# Editing a nanobody against ribosomal protein uL11

The target is large ribosomal subunit protein uL11 from *Akkermansia muciniphila*.

Target sequence: MAKEITKIIKLQINAGAANPSPPVGPALGQAGVNIMAFCKEFNAATQKQAGDLLPTVITVYKDKSFSFITKQPPGSVLLKKAAGVASGSGEPNKKKVATLSKAKLMEVVNTKLPDLNTKDPERAARILAGQARQMGIEVEGM

Starting nanobody, numbered sequentially along the chain: DVQLVESGGGLVQPGGSLRLSCAASESISSWNNPAWYRQGPGEQRELVAVIDNEGDTWYADSVKGRFTISRDNAKNMVYLLMSNLRPEDTAVYYCNRIFKPPWGQGTQVTVSS

Predicted structure:
């Protein structure tokens, strides 16, 4: 029989920077989880993503053990990072703020694909390219 | 219900030291995250220090390098050694398993010149 789940905790946690202060400590402490064990595991698993705020789903079991998964940042955040822009355009149709190569778009696609409703990279590329255009980011070759 | 008794507080001058003690009515050997908190006048209770089962520690930035948490599982005690105290350390100090009722009465620390 699988372990009995007692709680699901959803938090946004900076990659590589989890610590026992709020919101992590109170959420996990009420569930009886070893908070420092979680922080060590999360930081080890996410240190290559330092600088990203990761949506994190933490599953707590009856024996006070845990598991977790992380999700990728929003597509808009990934697109801005790939294009090197701090913010999008206020008038996307009249003025663009950046251009994004198809190669860099596909890097964002590959990162975000697990979180999207499609498993088809070409469909995901069209979705993310549409998001980029709404932000004033022109995608080359599309 | 666990009973928690904090002690060791008092009035101390800036730069002084105090050692706080926390006695628990149950074995603390199973406590994953014994911790100290404090609550200043008109403030929310804030986490100050944590120690885990392996002896690893975490401290709030405001106290790092000045405070030391320790545990003695044989005596069912958690300690907080406070050194180089500042007026902003004035608060009621509480021990607990990370944010888990019930709370003790706390022990008052007042740092004043």
């Amino acid at each position: 029989m699988a372990k009995e789940i007692t709680k699901i905790i959803k938090l946004q946690i900076n990659a590589g920077a989890a610590n026992p202060s709020p919101p992590v400590g109170p959420a996990l402490g009420q569930a009886g989880v070893n908070i420092m064990a979680f922080c060590k595991e999360f930081n080890a698993a996410t240190q290559k993503q330092a600088g990203d705020l990761l949506p994190t789903v933490i599953t707590v079991y009856k024996d006070k053990s845990f598991s977790f998964i992380t999700k990728q940042p929003p597509g808009s955040v990934l697109l801005k990072k790939a294009a090197g822009v701090a913010s999008g355009s206020g008038e996307p149709n009249k003025k663009k703020v950046a251009t994004l190569s198809k190669a860099k778009l596909m890097e964002v696609v590959n990162t975000k694909l697990p979180d999207l409703n499609t498993k088809d990279p070409e469909r995901a590329a069209r979705i993310l390219a549409g998001q980029a255009r709404q932000m004033g980011i022109e995608v080359e070759g599309m | 219900d666990v009973q928690l008794v904090e002690s060791g507080g008092g009035l101390v001058q800036p730069g002084g030291s105090l050692r706080l003690s926390c006695a628990a009515s149950e074995s603390i050997s199973s406590w994953n995250n014994p911790a100290w908190y404090r609550q200043g006048p008109g403030e929310q209770r804030e986490l100050v220090a944590v120690i885990d089962n392996e002896g690893d520690t975490w401290y709030a930035d405001s106290v790092k390098g000045r405070f030391t948490i320790s545990r003695d599982n044989a005596k069912n005690m958690v300690y907080l050694l406070m050194s180089n105290l500042r007026p902003e350390d004035t608060a009621v100090y509480y021990c607990n398993r990370i944010f888990k009722p019930p709370w003790g009465q706390g022990t008052q620390v007042t740092v004043s010149s």

All structures and outcomes here are computed predictions, untested by experiment.

## Trial 1: N33I and D52I

N33I in CDR1 and D52I in CDR2 were together predicted to impair binding severely, so the starting design stayed as the baseline. N33 had rested against target I35 and hydrogen-bonded to its backbone, while D52 lay against target M36. The variant could not be placed on the target with confidence. Isoleucine side chains cannot form hydrogen bonds, and their branching may have fitted poorly, but either edit could have caused the loss.

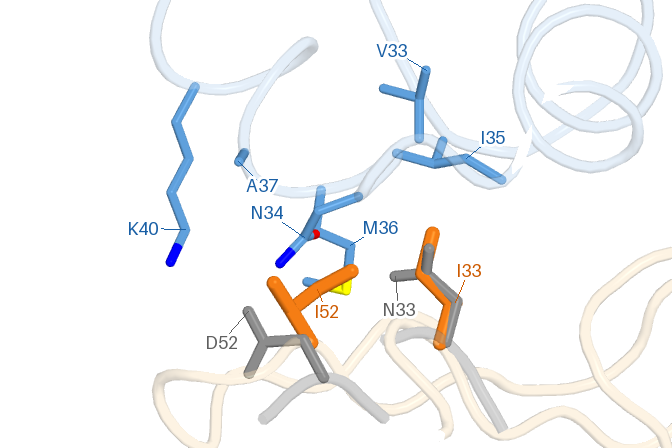
N33I and D52I laid onto the earlier pose near target N34, I35 and M36, with old side chains gray, new ones orange and target residues blue. In every panel, a dashed line is a polar contact in that particular model; the text goes by what most predictions agree on, which may be fewer bonds.

## Trial 2: F99L

With F99L in CDR3, the nanobody was predicted to bind better, and this variant became the baseline. Both phenylalanine and leucine sat against target P26, a helix residue whose ring offers a nonpolar surface. The smaller, more flexible leucine may have settled there more easily, although the unchanged contact did not explain the gain.

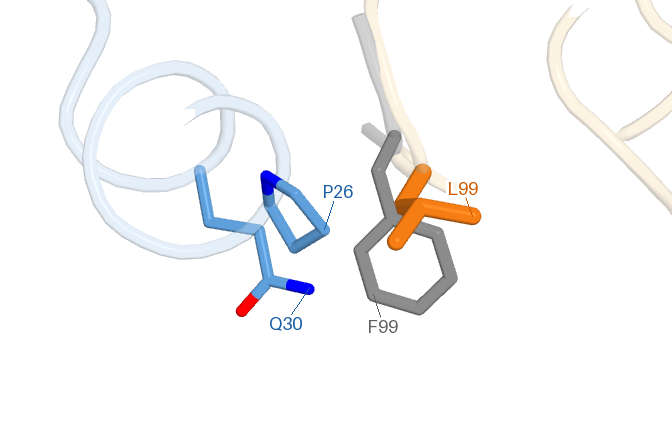
F99L beside target P26 and Q30.

## Trial 3: D52V and R97S

Combining D52V in CDR2 with R97S in CDR3 brought a large predicted loss, and both were discarded. D52 had contacted target M36, whereas R97 only grazed target G29. No reliable pose emerged for the variant. A branched, nonpolar residue at 52 had again accompanied a lost pose, which cast suspicion on that substitution, though R97 might also have supported the shape of CDR3.

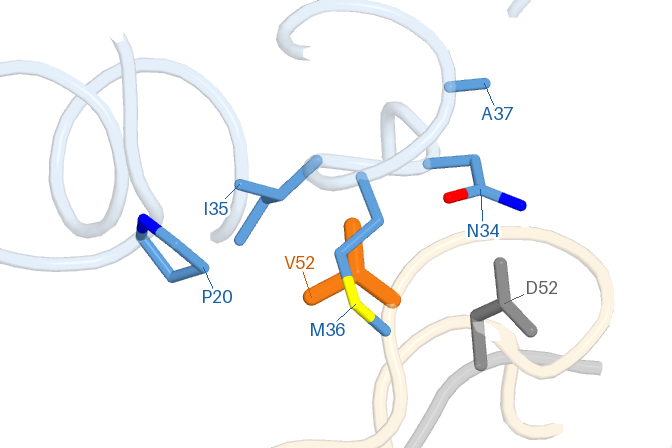
D52V laid onto the earlier pose, near target N34, I35 and M36.

## Trial 4: V50I and E54K

The CDR2 edits V50I and E54K were predicted to improve binding, and both joined the baseline. I50 kept valine's contact with target P20, and its extra carbon may have filled the space beside that loop more fully. Position 54 had no lasting contact as either glutamate or lysine, so any effect of the charge reversal was presumably indirect. Nearby, binder D52 gained a hydrogen bond to target N34, while binder W58 lost contact with target N19. Neither edit was tested alone.

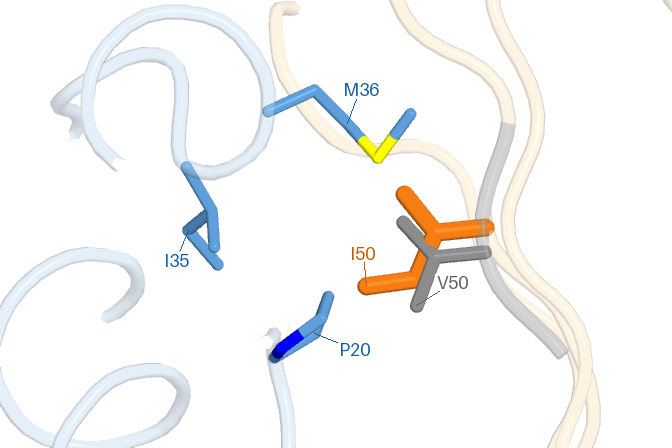
V50I near target P20, I35 and M36.

## Trial 5: L99Y and K100R

A variant with L99Y and K100R, both in CDR3, ranked lower than the baseline and was set aside. L99 had touched target P26 and Q30. Tyrosine kept P26 but exchanged Q30 for P22 and G25, while position 100 stayed against target Q30. The larger ring thus reached a different patch without a predicted benefit, perhaps because the surrounding loop accommodated it poorly.

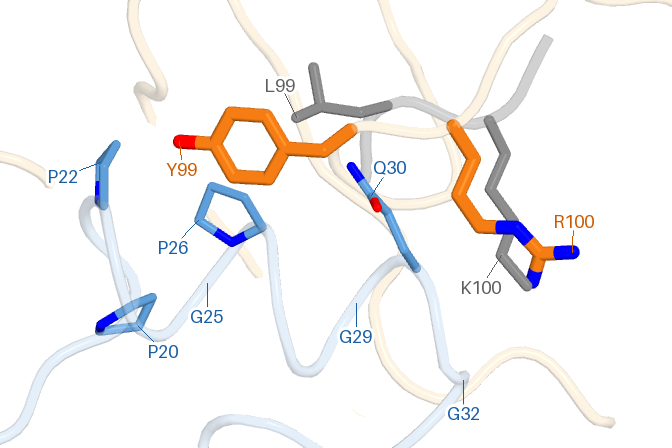
L99Y and K100R near target P22, G25, P26 and Q30.

## Trial 6: D52G and T57K

D52G and T57K in CDR2 made a poorer predicted binder, leaving the baseline unchanged. D52 had hydrogen-bonded to target N34 and nestled against N34 and M36, whereas glycine kept only a faint contact with M36. Position 57 merely brushed M36 before and after. Binder I50 and D56 picked up contacts with M36, but D56 lost its salt bridge to target K40. Losing these polar interactions was a plausible cause, consistent with the other replacements of D52.

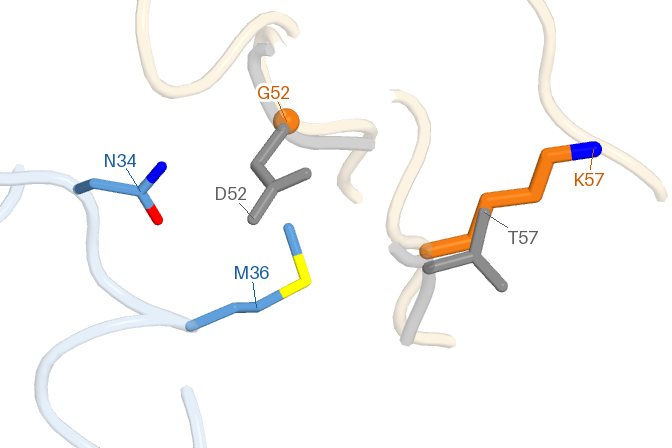
D52G and T57K beside target N34 and M36.

## Trial 7: D56E and I98V

D56E in CDR2 and I98V in CDR3 left predicted binding about the same and were not kept. Glutamate preserved the negative charge but lost the salt bridge to target K40, only skimming target M36. Valine retained isoleucine's contacts with target G29 and I35. Unless the edits offset each other, neither the salt bridge nor the extra carbon at 98 mattered much.

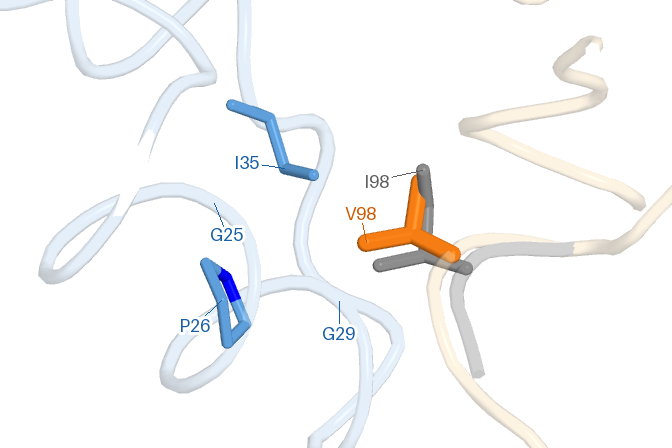
I98V near target G29 and I35.

## Trial 8: N32F and I98A

The pairing of N32F in CDR1 with I98A in CDR3 ranked level with the baseline, which was retained. Phenylalanine stayed against target N34 but could not reproduce asparagine's hydrogen bond to the backbone of target G32. Alanine touched target G29 but no longer reached I35. Binder W58 regained target N19, and binder K100 lost target Q30. The result suggested that a large side chain at 98 was dispensable.

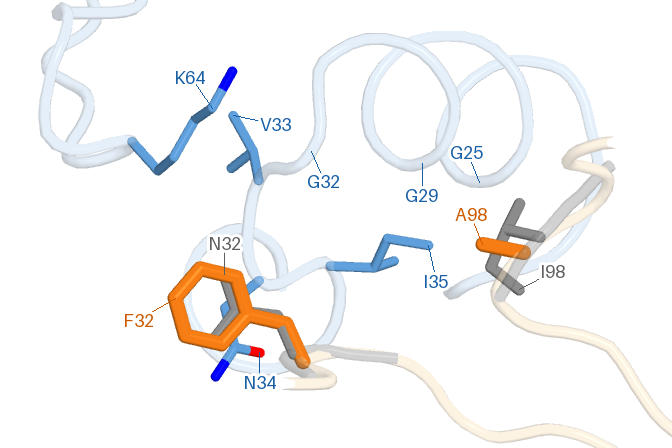
N32F and I98A near target G29, G32, N34 and I35.

## Trial 9: W58M and L99R

Predicted binding fell sharply with W58M in CDR2 and L99R in CDR3, and neither was carried forward. W58 had covered target P20 and M36, and L99 had met target P26 and Q30. The variant's position on the target was too uncertain to assign contacts. Methionine lacks tryptophan's broad, flat face, and arginine brought a charge to a site beside a proline ring, so both changes could have disrupted nonpolar packing.

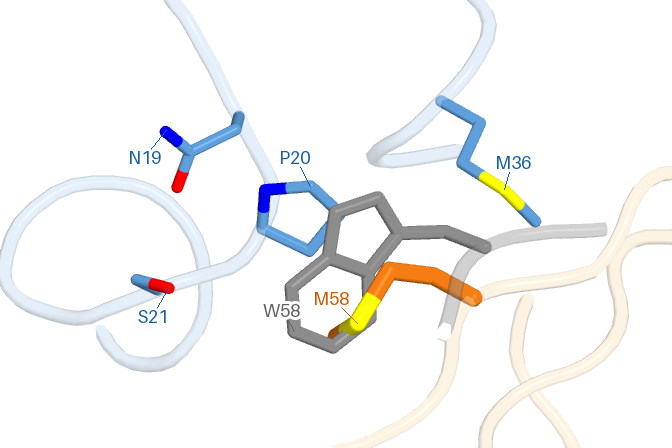
W58M near target N19, P20, S21 and M36.

## Trial 10: N53T and K100Y

N53T in CDR2 together with K100Y in CDR3 was predicted to bind worse, so the baseline stood. N53 had hydrogen-bonded to target N34, which the shorter threonine hardly reached. Tyrosine likewise made only marginal contact with target Q30, where lysine had rested. Binder N32 gained a contact with target V33. Loosening these two peripheral contacts may have caused the loss, but their contributions could not be separated.

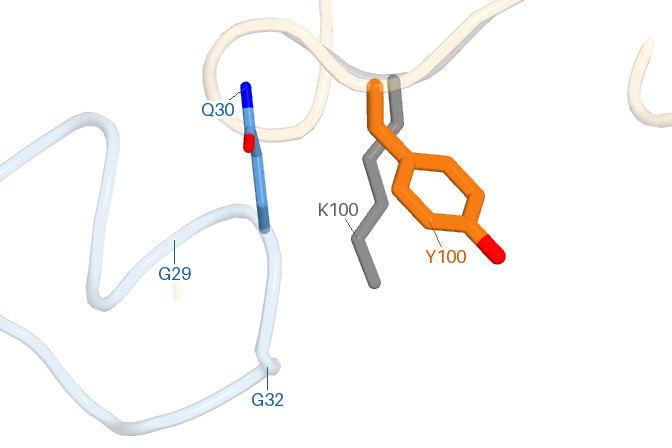
K100Y near target G29, Q30 and G32.

## Trial 11: I98G and L99Y

The adjacent CDR3 edits I98G and L99Y produced a predicted gain and were adopted as the new baseline. Glycine gave up isoleucine's packing against target G29 and I35, leaving only light contact with G29 and Q30. Tyrosine kept leucine's contact with target P26, left Q30, reached G25 and I35, and hydrogen-bonded to the backbone of target P20. Binder I50 also gained target M36, while binder N53 lost its hydrogen bond to target N34.

In trial 5, with isoleucine still at 98, tyrosine had reached neither I35 nor that backbone hydrogen bond. Removing the neighboring side chain probably gave the ring room, or let the loop bend, to occupy the space beside I35.

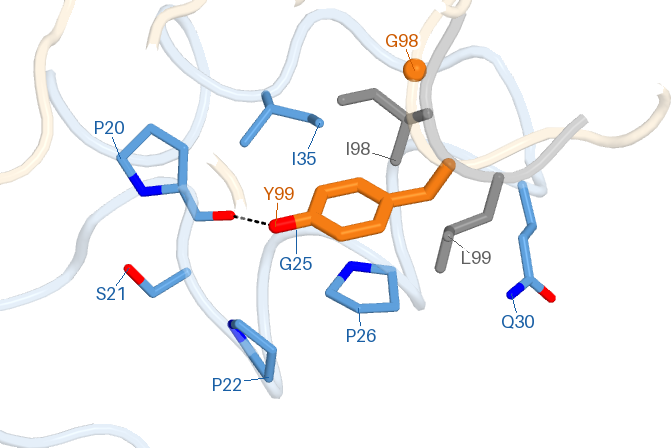
I98G and L99Y near target P20, G25, P26 and I35.

## Trial 12: W58S and G98Q

W58S in CDR2 and G98Q in CDR3 ranked far lower than the baseline and were dropped. W58 had spanned target N19, P20 and M36, while serine made only glancing contact with the latter two. Glutamine pressed against target G29 more than glycine had. As in trial 9, losing the tryptophan surface was a likely cost, although restoring bulk beside Y99 could also have hurt.

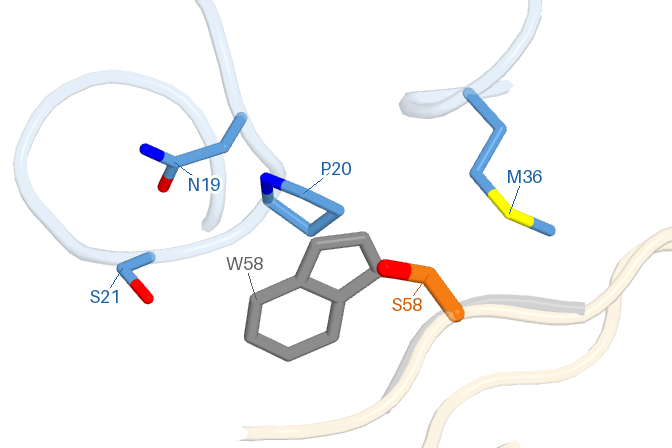
W58S near target N19, P20 and M36.

## Trial 13: D56Y and K100L

There was no clear predicted change from D56Y in CDR2 and K100L in CDR3, so neither was kept. Tyrosine gave up the salt bridge to target K40 and only grazed target M36. Leucine settled against target Q30, where lysine had been loosely touching G29 and Q30. As in trial 7, the salt bridge appeared expendable.

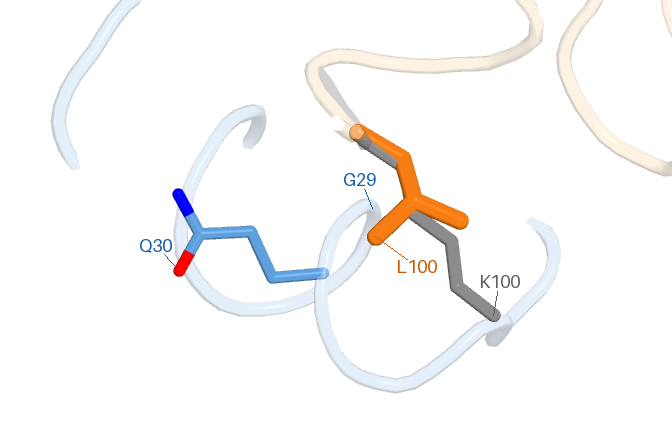
K100L beside target G29 and Q30.

## Trial 14: K100R

On its own, K100R in CDR3 was predicted to bind about as well as the baseline, which kept its lysine. Arginine preserved the positive charge and lay more firmly against target G29 and Q30, to no evident benefit. This made K100R a less likely explanation for the loss in trial 5, although the neighboring residues had since changed.

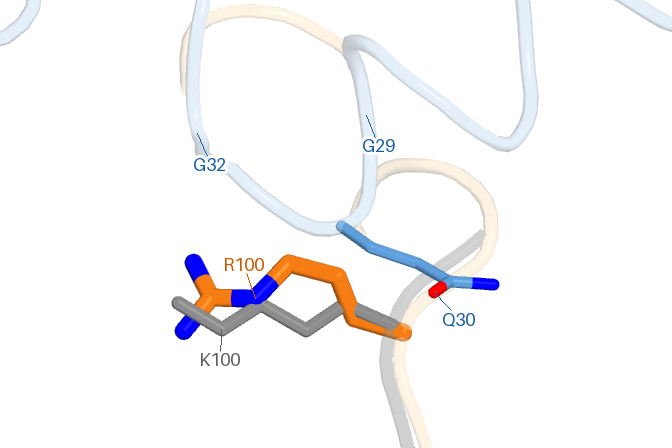
K100R beside target G29, Q30 and G32.

## Trial 15: I50V and G98V

I50V in CDR2 and G98V in CDR3 gave a much poorer predicted binder, and the baseline was retained. I50 had touched target P20, I35 and M36, but valine held only M36. V98 lay against target G29, and binder Y99 lost its contact with target I35. Binder N53 regained its hydrogen bond to target N34, evidently without compensating. Valine at 98 had been tolerated beside leucine in trial 7, so it may specifically have crowded tyrosine, while the shorter residue at 50 thinned the same nonpolar patch.

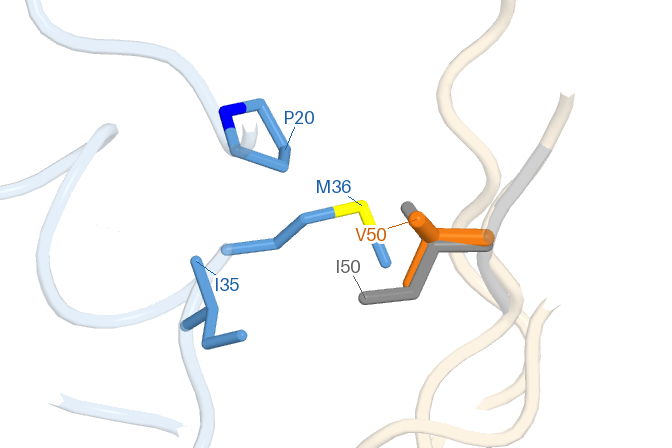
I50V near target P20, I35 and M36.

## What the target wants from a binder

The best design came from trial 11 and differed from the start by V50I, E54K, I98G and F99Y. It ranked far higher than the starting nanobody, with a moderately confident predicted interface.

Final sequence: DVQLVESGGGLVQPGGSLRLSCAASESISSWNNPAWYRQGPGEQRELVAIIDNKGDTWYADSVKGRFTISRDNAKNMVYLLMSNLRPEDTAVYYCNRGYKPPWGQGTQVTVSS

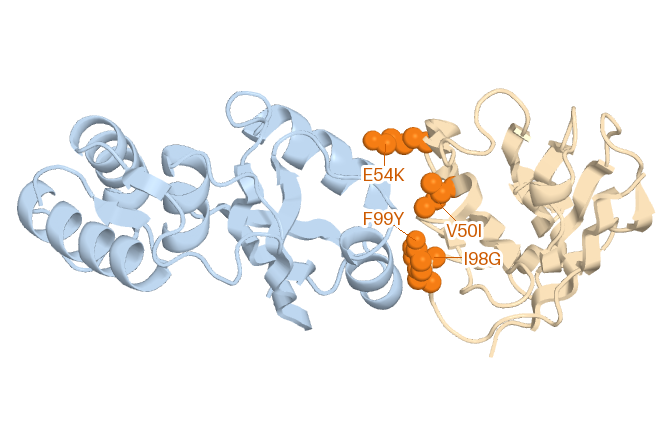
The final complex, with the target pale blue, the binder pale orange and side chains that differ from the start as orange spheres.

The predictions favored nonpolar coverage of target P20, P26, I35 and M36. On the binder, this came from framework L47, isoleucine at 50, the broad ring of W58 and tyrosine at 99, which also hydrogen-bonded to the P20 backbone. Tyrosine was favored only alongside glycine at 98, so those positions are best considered as a pair.

Short polar side chains suited the target stretch from G32 to I35. Binder N33 hydrogen-bonded to the V33 and I35 backbone, and D52 to N34. Binder N32, D56 and K100 appeared more tolerant of change, and neither the K40 salt bridge nor closer contact with Q30 offered a clear advantage.

The predictions argued against replacing D52 with a nonpolar residue or glycine, shrinking W58 or I50, putting arginine at 99, or adding bulk at 98 beside Y99. Each of these warnings came from paired edits, so the blame assigned to any single position remains an inference.